The surface covered by the binder was a largely hydrophobic patch on a response regulator transcription factor from Gammaproteobacteria. It was formed by the face of a helix near the start of the chain, together with a loop and the first turn of a helix near the end.

The target's sequence was: MSDVLIVEDDLQLREMLCYFLRNVEGYSVDCLSSGEGATEIIMDRAPQLVLLDIQLPHTSGLSVLENLRQQGSTIPVIIMTANDNEITETNALTIGANDYITKPVRTNALRERIRKVLEQKPSIHSRV

The starting design, an 88-residue minibinder, was: MKKLSKEERREYDEKFASLFFAAFAASDDDDGDLVLSTSPENAPIVAAFLEFRRLLDNANEDDVEKLEEILEEIKRLAEERKRKRKRQ

A model of the two together, with the target as the first chain:
Amino acid sequence: MSDVLIVEDDLQLREMLCYFLRNVEGYSVDCLSSGEGATEIIMDRAPQLVLLDIQLPHTSGLSVLENLRQQGSTIPVIIMTANDNEITETNALTIGANDYITKPVRTNALRERIRKVLEQKPSIHSRV
Amino acid sequence: MKKLSKEERREYDEKFASLFFAAFAASDDDDGDLVLSTSPENAPIVAAFLEFRRLLDNANEDDVEKLEEILEEIKRLAEERKRKRKRQ
Repeated sequence: MSDVLIVEDDLQLREMLCYFLRNVEGYSVDCLSSGEGATEIIMDRAPQLVLLDIQLPHTSGLSVLENLRQQGSTIPVIIMTANDNEITETNALTIGANDYITKPVRTNALRERIRKVLEQKPSIHSRV
Repeated sequence: MKKLSKEERREYDEKFASLFFAAFAASDDDDGDLVLSTSPENAPIVAAFLEFRRLLDNANEDDVEKLEEILEEIKRLAEERKRKRKRQ
């Protein structure tokens, strides 16, 4: 079980995100290069958080998210979206995303988004 | 064939991290923020980063020359990116 599972088809971005989250932030990170079968893989691996690109070839990231929620998953999802913003923040949150980040990814913002989402996640030790 | 020591690996990890931050720094201010973006000009430096990480994972003393060669290439590419950023 990983802390973060990334779904991102672009090799450059995926590898930079993986390195940053693993080696700078210290998370355990799993990566998918495609939205194909991603819902099933996410349900099976049960990561603490999913970082999900909306713009995937063949399969919209929003479809992956929608399928996850339809299957009853409460795994936190942070959406990555293009700078020209083909989808509004409100639409992503309505479908069931916990937060979003715009590209190009600024790492200070990414760190804060992840910490915020993981802080809100119920756990055995959570009191508040 | 003798694998690199834990200290040697840590030193390479530190060198790598320094170059990663230099290559993707959001500004010349040392605020630690990075911009992770895709572009054709990023492909060579990302490929060099990947090659370095893969080699270091199972590196032995015979790999040291190659590791240093890749670090010099990363350094060269990172300096090119910095110069281009300042011109923009």

All the structures and binding effects described here came from computation, and none was measured.

At the start, a binder loop spanning Asp33 to Thr38 lay along the target, making backbone hydrogen bonds to target Val105 and Thr107. The binder's first helix placed phenylalanines against target Met16, Tyr19 and Val24, while its second met target Gln12, Glu15, Met16 and Tyr19. Every mutation was made in the binder, starting from the running best.

Step 1 changed Leu36 to Phe. This loop leucine lay against target Met16, Leu17 and Thr107, and its backbone was hydrogen-bonded to that of target Val105. Following the mutation, predicted binding was enhanced, and the variant became the running best. Phe36 kept all those contacts and also reached target Phe20. The larger ring probably filled the hydrophobic hollow more completely without disturbing the backbone pairing.

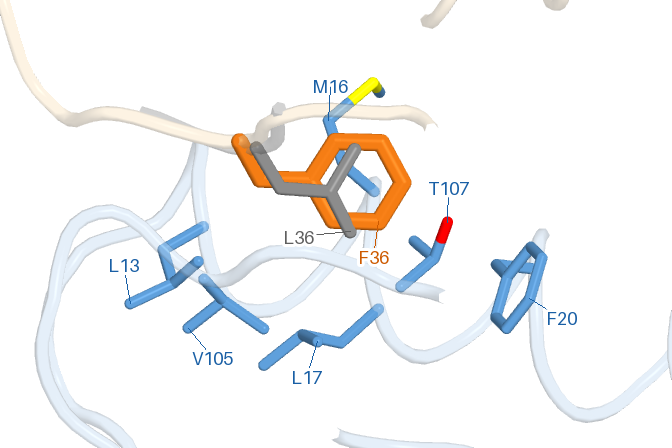
Leu36 to Phe, with the old side chain in gray, the new one in orange and target residues, including Met16, Leu17, Phe20 and Thr107, in blue. Each close-up shows one of several predicted models, with close polar atoms joined by dashes; a bond that most other predictions lack is treated as absent in the text.

Step 2 changed Asn42 to Gln in the second helix, where the asparagine only grazed target Gln12. One would expect this variant to bind about as tightly as the running best, which stayed in place. Gln42 made no lasting contact, and binder Leu50 lost its contact with target Leu11. Neither interaction seemed to matter much.

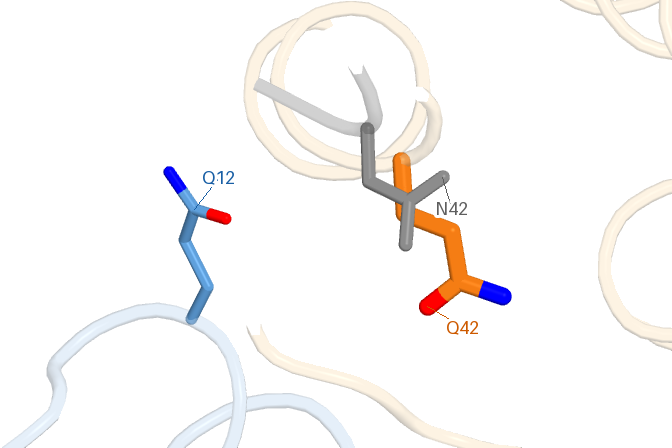
Asn42 to Gln, shown with target Gln12.

Step 3 changed the neighboring Ala43 to Ser. The alanine likewise just brushed target Gln12. The predicted outcome was a greatly destabilized complex, and the mutation was dropped. Ser43 had no consistent contact with the target, so the contacts do not explain a loss this large. Serine favors helices less than alanine does, which may have unsettled the binder itself.

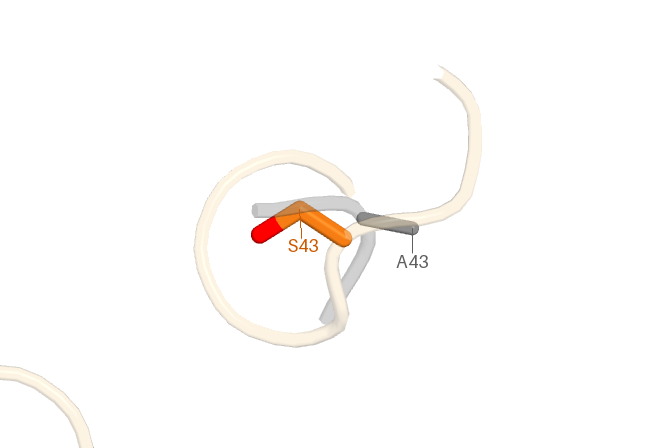
Ala43 to Ser, with the old binder laid onto the new pose and no target residue near enough to draw.

Step 4 changed Leu34 to Phe. This loop leucine rested on target Phe20 and Thr107, and its backbone made hydrogen bonds to the latter. With the phenylalanine in place, modelled binding fell sharply, so the leucine stayed. Phe34 preserved the interactions with target Thr107 but lost target Phe20. The site apparently required a particular shape, which a rigid, flat ring could not supply.

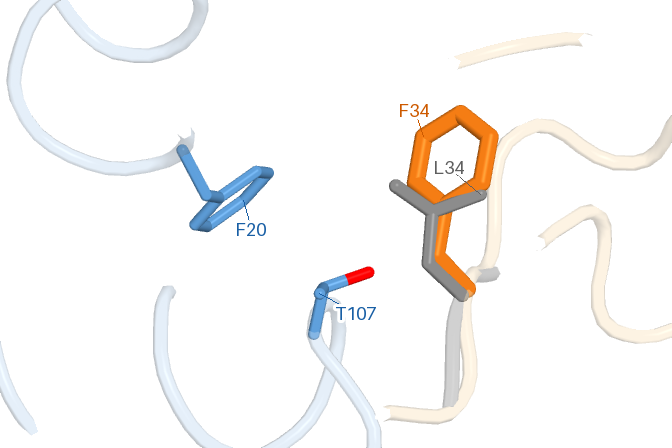
Leu34 to Phe, shown with target Phe20 and Thr107.

Step 5 changed Ser37 to Ile, at a loop position in marginal contact with target Gln12 and Pro104. Following the mutation, predicted binding was greatly reduced, and the serine was retained. Ile37 only skimmed target Gln12 and Met16, but the interface shifted around it. Binder Phe21 gained target Tyr19 and Phe20, and binder Phe36 gained target Leu13, while binder Leu34, Thr38 and Val46 lost target Phe20, Asp10 and Met16, respectively. The bulky, branched side chain may have changed how the loop was seated.

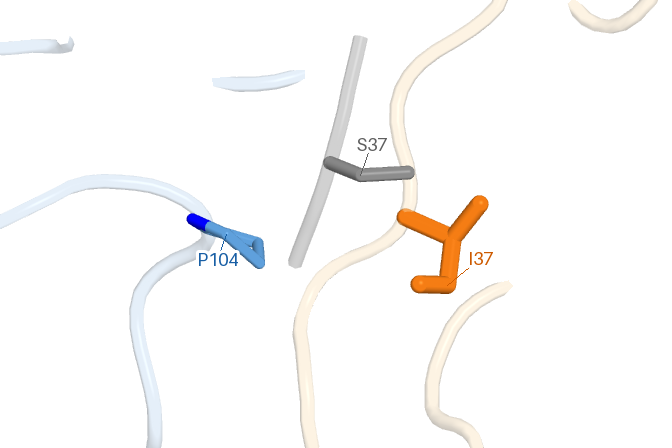
Ser37 to Ile, shown with target Pro104.

Step 6 changed Arg53 to Asn in the second helix, where the arginine leaned on target Tyr19. The variant would be expected to bind about as tightly as the running best, and it was not adopted. Asn53 had no stable contact with the target, suggesting that the arginine's contact had contributed little.

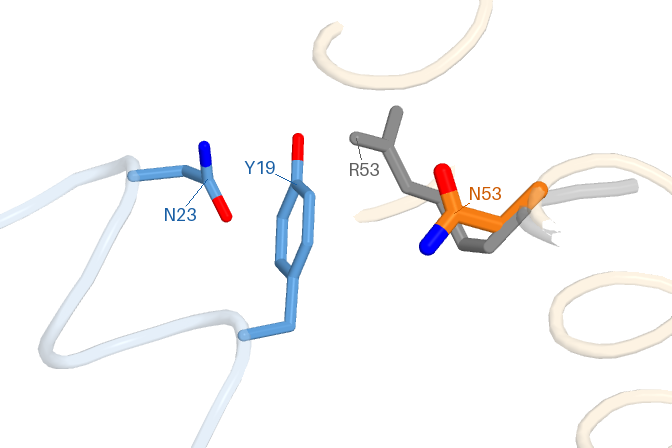
Arg53 to Asn, shown with target Tyr19 and Asn23.

Step 7 changed the same Arg53, still resting on target Tyr19, to Ala. The computed outcome was a complex of essentially unchanged stability, and the running best stood. Ala53 also made no lasting contact. Since two different short side chains could replace the arginine, this contact was probably dispensable.

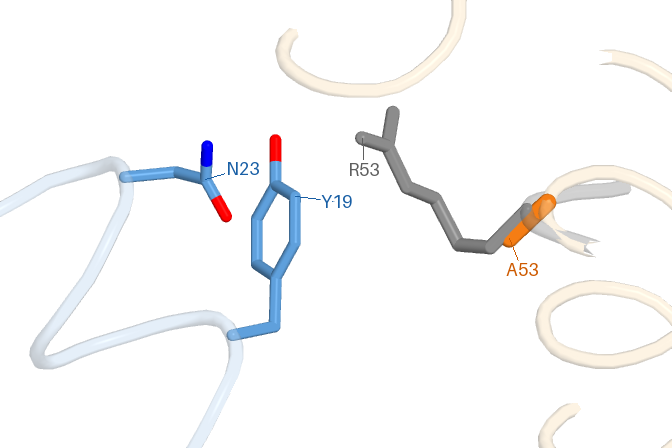
Arg53 to Ala, shown with target Tyr19 and Asn23.

Step 8 changed Asp31 to Glu, Asp33 to Ser, Val35 to Ile and Phe36 to Asn. Asp31 grazed target Asn108, Val35 lay against target Pro104 and Arg106, and Phe36 occupied the hydrophobic hollow. Asp33 formed a salt bridge with target Arg106 and hydrogen bonds to the side chain of target Thr107 and the backbone of Thr107 and Asn108. With these four in place, predicted binding fell steeply, and the set was discarded. The binder could not be placed reliably on the target. Losing both a charged anchor and a buried ring was a plausible cause, though no single mutation could be blamed.

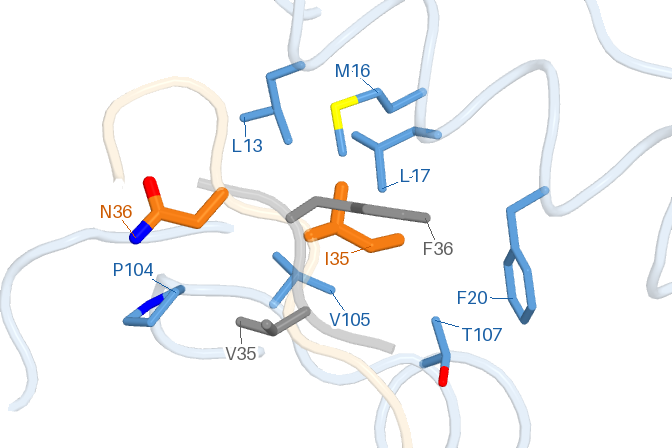
Val35 to Ile and Phe36 to Asn, shown with target residues including Met16, Leu17, Phe20 and Pro104.

Step 9 changed Phe20 to Ile, Asp33 to Tyr, Val35 to Ile and Thr38 to Lys. Binder Phe20 touched target Met16 and Tyr19, Thr38 touched target Asp10 and Leu13, and Asp33 and Val35 flanked target Arg106. Following these mutations, computed binding was much reduced, and none was kept. No trustworthy arrangement of the complex emerged. Tyrosine cannot reproduce aspartate's salt bridge, but the other changes may also have contributed.

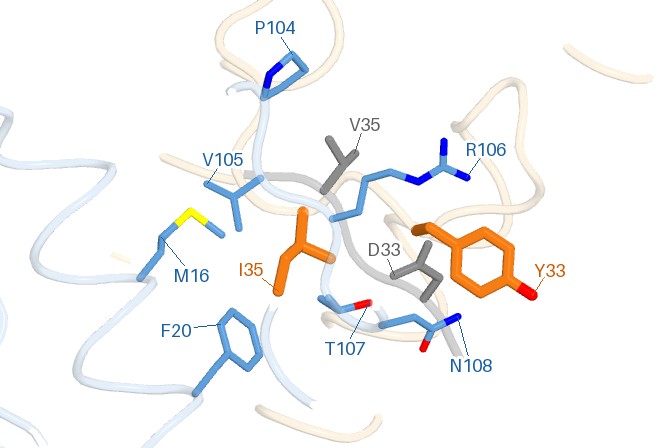
Asp33 to Tyr and Val35 to Ile, shown with target residues including Pro104, Arg106, Thr107 and Asn108.

Step 10 changed Phe16 to Ala, Val35 to Glu, Val46 to Ile and Arg87 to Ala. Phe16 rested on target Tyr19, Val35 on target Pro104 and Arg106, and Val46 on target Gln12 and Met16, while Arg87 had no regular contact. One would expect this variant to bind far more weakly than the running best, so it was set aside. Glu35 kept valine's contacts and added a salt bridge to target Arg106, Ile46 kept the same partners, and Ala87 remained uninvolved. However, binder Ala16 and Phe20 both lost target Tyr19, although binder Phe21 gained it. The new salt bridge evidently did not offset the losses, which may have centered on the tyrosine.

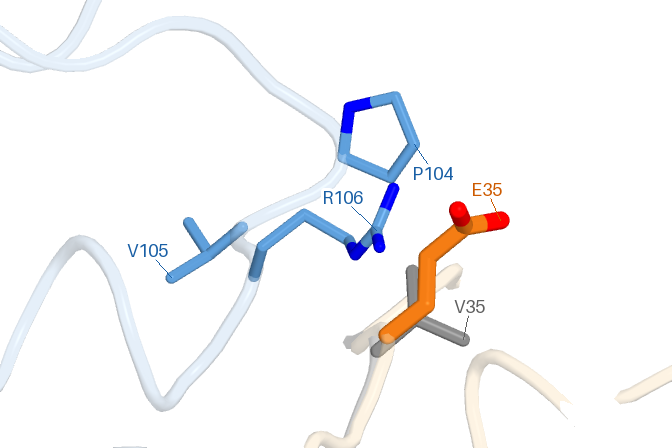
Val35 to Glu, shown with target Pro104, Val105 and Arg106.

Step 11 changed Phe16 to Tyr, Asp33 to Arg, Leu50 to Tyr and Arg53 to Val. Phe16 and Arg53 touched target Tyr19, Asp33 paired with target Arg106, and Leu50 met target Leu11 and Glu15. The predicted outcome was a strongly destabilized complex, and the running best remained. The binder's position became uncertain. Putting a positive charge beside target Arg106 was a likely source of repulsion, although this was not tested alone.

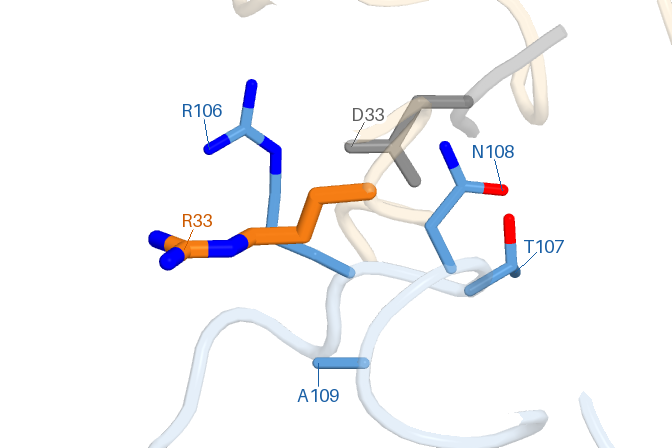
Asp33 to Arg, with the variant laid onto the earlier design's pose beside target Arg106, Thr107, Asn108 and Ala109.

Step 12 changed Phe36 to Arg, Phe49 to Tyr, Leu50 to Ile and Arg53 to Trp. Phe36 sat among target Met16, Leu17, Phe20 and Thr107, and Phe49 brushed target Met16. Leu50 touched target Leu11 and Glu15, and Arg53 touched target Tyr19. With these mutations in place, modelled binding dropped heavily, and they were rejected. No dependable binding mode was found. Burying a charge among hydrophobic groups is costly, making Arg36 a reasonable but unproven suspect.

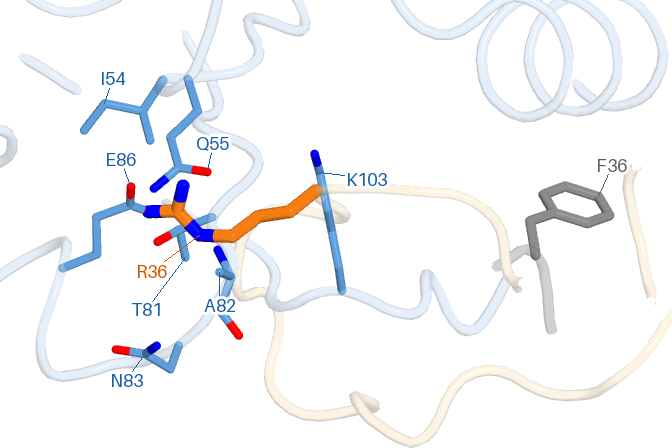
Phe36 to Arg, with the variant laid onto the earlier design's pose and target residues including Ile54, Thr81 and Lys103.

Step 13 changed Leu34, which lay against target Phe20 and Thr107, to Ala. Following the mutation, predicted binding was greatly reduced, and the leucine again stayed. Ala34 held on to target Thr107, hydrogen bonds included, but lost target Phe20, which binder Phe21 now touched. Both a larger and a smaller replacement had given up the same contact, suggesting that leucine's fit against that ring mattered.

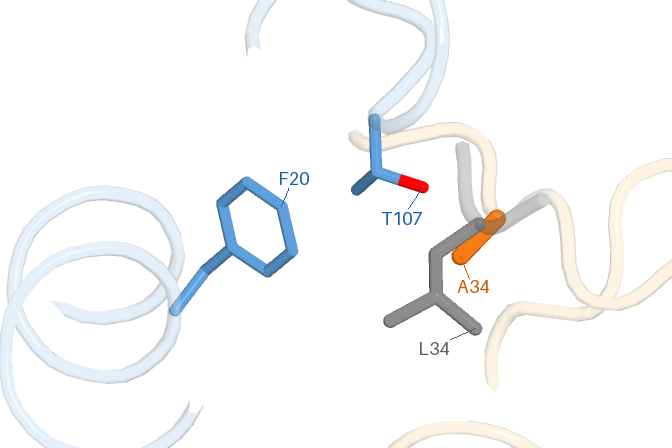
Leu34 to Ala, shown with target Phe20 and Thr107.

Step 14 changed Gly32 to Leu, at a loop position only lightly in touch with target Thr107 and Asn108. The variant would be expected to bind much more weakly than the running best, and it was not carried forward. Leu32 settled against target Thr107 and made a backbone hydrogen bond to it, but binder Val35 lost target Arg106, and binder Arg53 came near the like-charged target Arg22. A large hydrophobic group at this polar edge may have shifted the binder unfavorably.

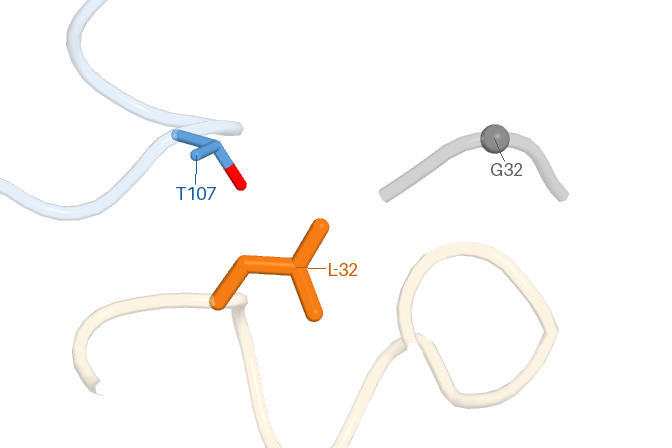
Gly32 to Leu, with the old binder laid onto the new pose beside target Thr107.

Step 15 changed Phe16 to Ala on its own, replacing a ring that rested on target Tyr19. The computed outcome was a severely destabilized complex, so the phenylalanine was kept. Ala16 made no lasting contact, and binder Phe20, Phe21 and Val46 lost target Tyr19, Val24 and Met16, respectively. Binder Asp13 and Ala17 moved against the tyrosine, the aspartate forming a hydrogen bond. Phe16 probably helped position the whole first helix, and its removal could have been enough to explain step 10.

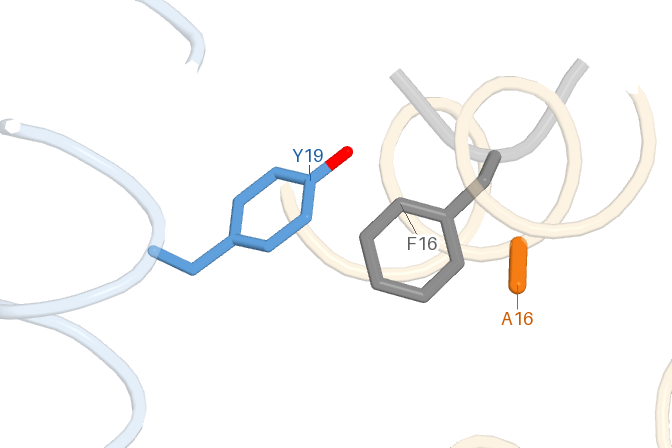
Phe16 to Ala, shown with target Tyr19.

Step 16 changed Phe16 to Met, Ala26 to Lys, Asp31 to Glu and Asp33 to Ala. Phe16 touched target Tyr19, Ala26 touched target Arg106, Asp31 grazed target Asn108, and Asp33 held its salt bridge and hydrogen bonds. With all four in place, predicted binding fell a long way, and the set was dropped. The complex could not be modelled with confidence. Removing a negative charge and adding a positive one near target Arg106 may have hurt, as may losing the ring.

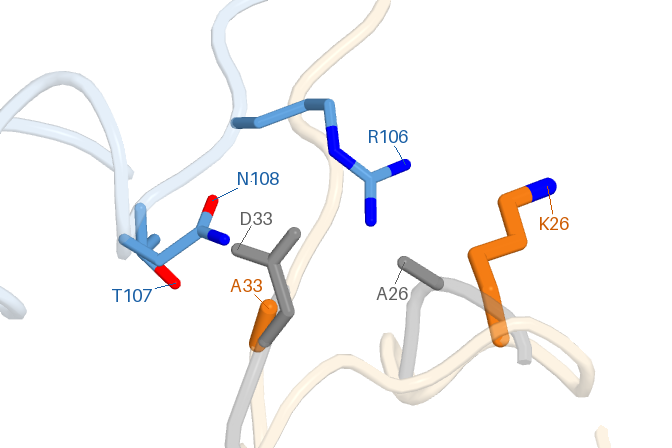
Asp33 to Ala and Ala26 to Lys, shown with target Arg106, Thr107 and Asn108.

Step 17 changed Phe20 to Val, Leu34 to Ile, Leu50 to Phe and Arg53 to Ile. Binder Phe20 contacted target Met16 and Tyr19, and Leu34 contacted target Phe20 and Thr107. Leu50 met target Leu11 and Glu15, and Arg53 met target Tyr19. Following these mutations, modelled binding was sharply reduced, leaving the running best unchanged. The binder found no convincing placement. All four replacements were hydrophobic, so shape probably mattered as well as hydrophobicity, though their effects could not be separated.

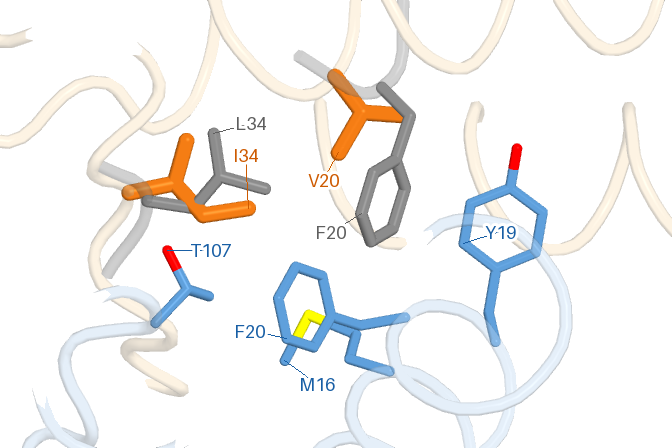
Leu34 to Ile and binder Phe20 to Val, shown with target Met16, Tyr19, Phe20 and Thr107.

Step 18 changed Ala17 to Arg, Ala22 to Leu, Gly32 to Asp and Val46 to Ile. Ala17 grazed target Tyr19, Ala22 had no regular contact, Gly32 brushed target Thr107 and Asn108, and Val46 lay against target Gln12 and Met16. One would expect this variant to bind more tightly than the running best, which it replaced. Arg17 lightly touched target Tyr19 and Asn23, Leu22 still made no lasting contact, and Asp32 and Ile46 kept their predecessors' partners. These contacts do not clearly explain the gain, and no one mutation can be credited. Asp32 did show that this position could do without glycine.

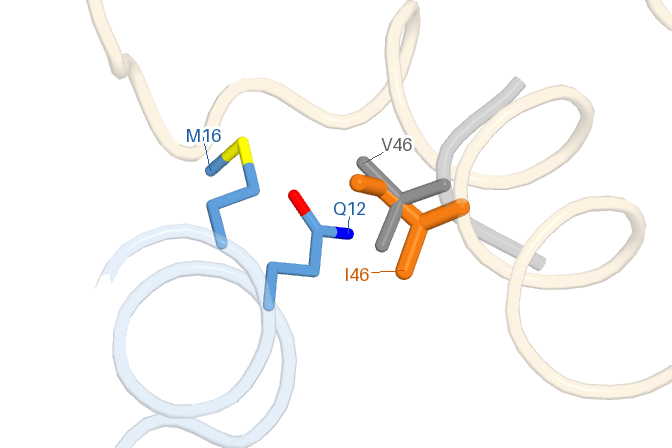
Val46 to Ile, shown with target Gln12 and Met16.

That variant was the best overall, combining Leu36 to Phe with the four mutations of step 18. It had a confidently modelled interface and was predicted to bind far better than the starting design.

Its sequence was: MKKLSKEERREYDEKFRSLFFLAFAASDDDDDDLVFSTSPENAPIIAAFLEFRRLLDNANEDDVEKLEEILEEIKRLAEERKRKRKRQ

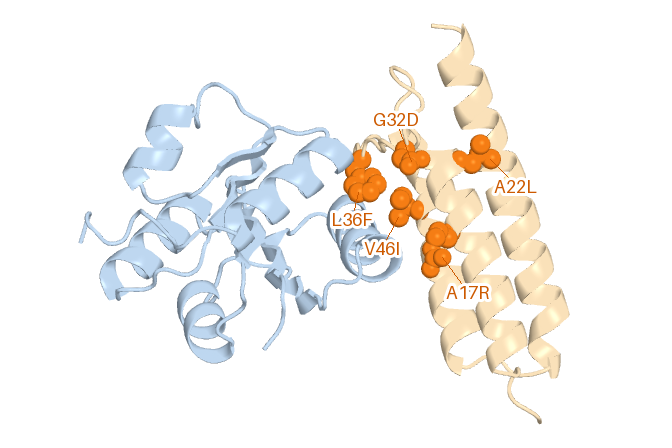
The whole final complex, with the target in pale blue, the binder in pale orange and side chains that differ from the start as orange spheres.

For this target, the predictions favored a binder loop paired through its backbone with target Val105 and Thr107. On that loop, they favored phenylalanine at position 36, against target Met16, Leu17 and Phe20, and leucine at 34, against target Phe20. Aspartate at 33 suited target Arg106 and the backbone of Thr107 and Asn108; every variant lacking it fared much worse, although each carried other mutations. In the binder's helices, the predictions favored phenylalanine at 16 against target Tyr19, and the best design also had phenylalanines at 20, 21 and 24 and isoleucine at 46 covering the target's helix. Binder positions 42 and 53 tolerated the single changes tried.

The predictions argued against phenylalanine or alanine at binder position 34, alanine at 16, leucine at 32, isoleucine at 37 and serine at 43, even though the last three positions had hardly touched the target. Less certainly, they argued against polar or charged side chains at 36 and added positive charge near target Arg106.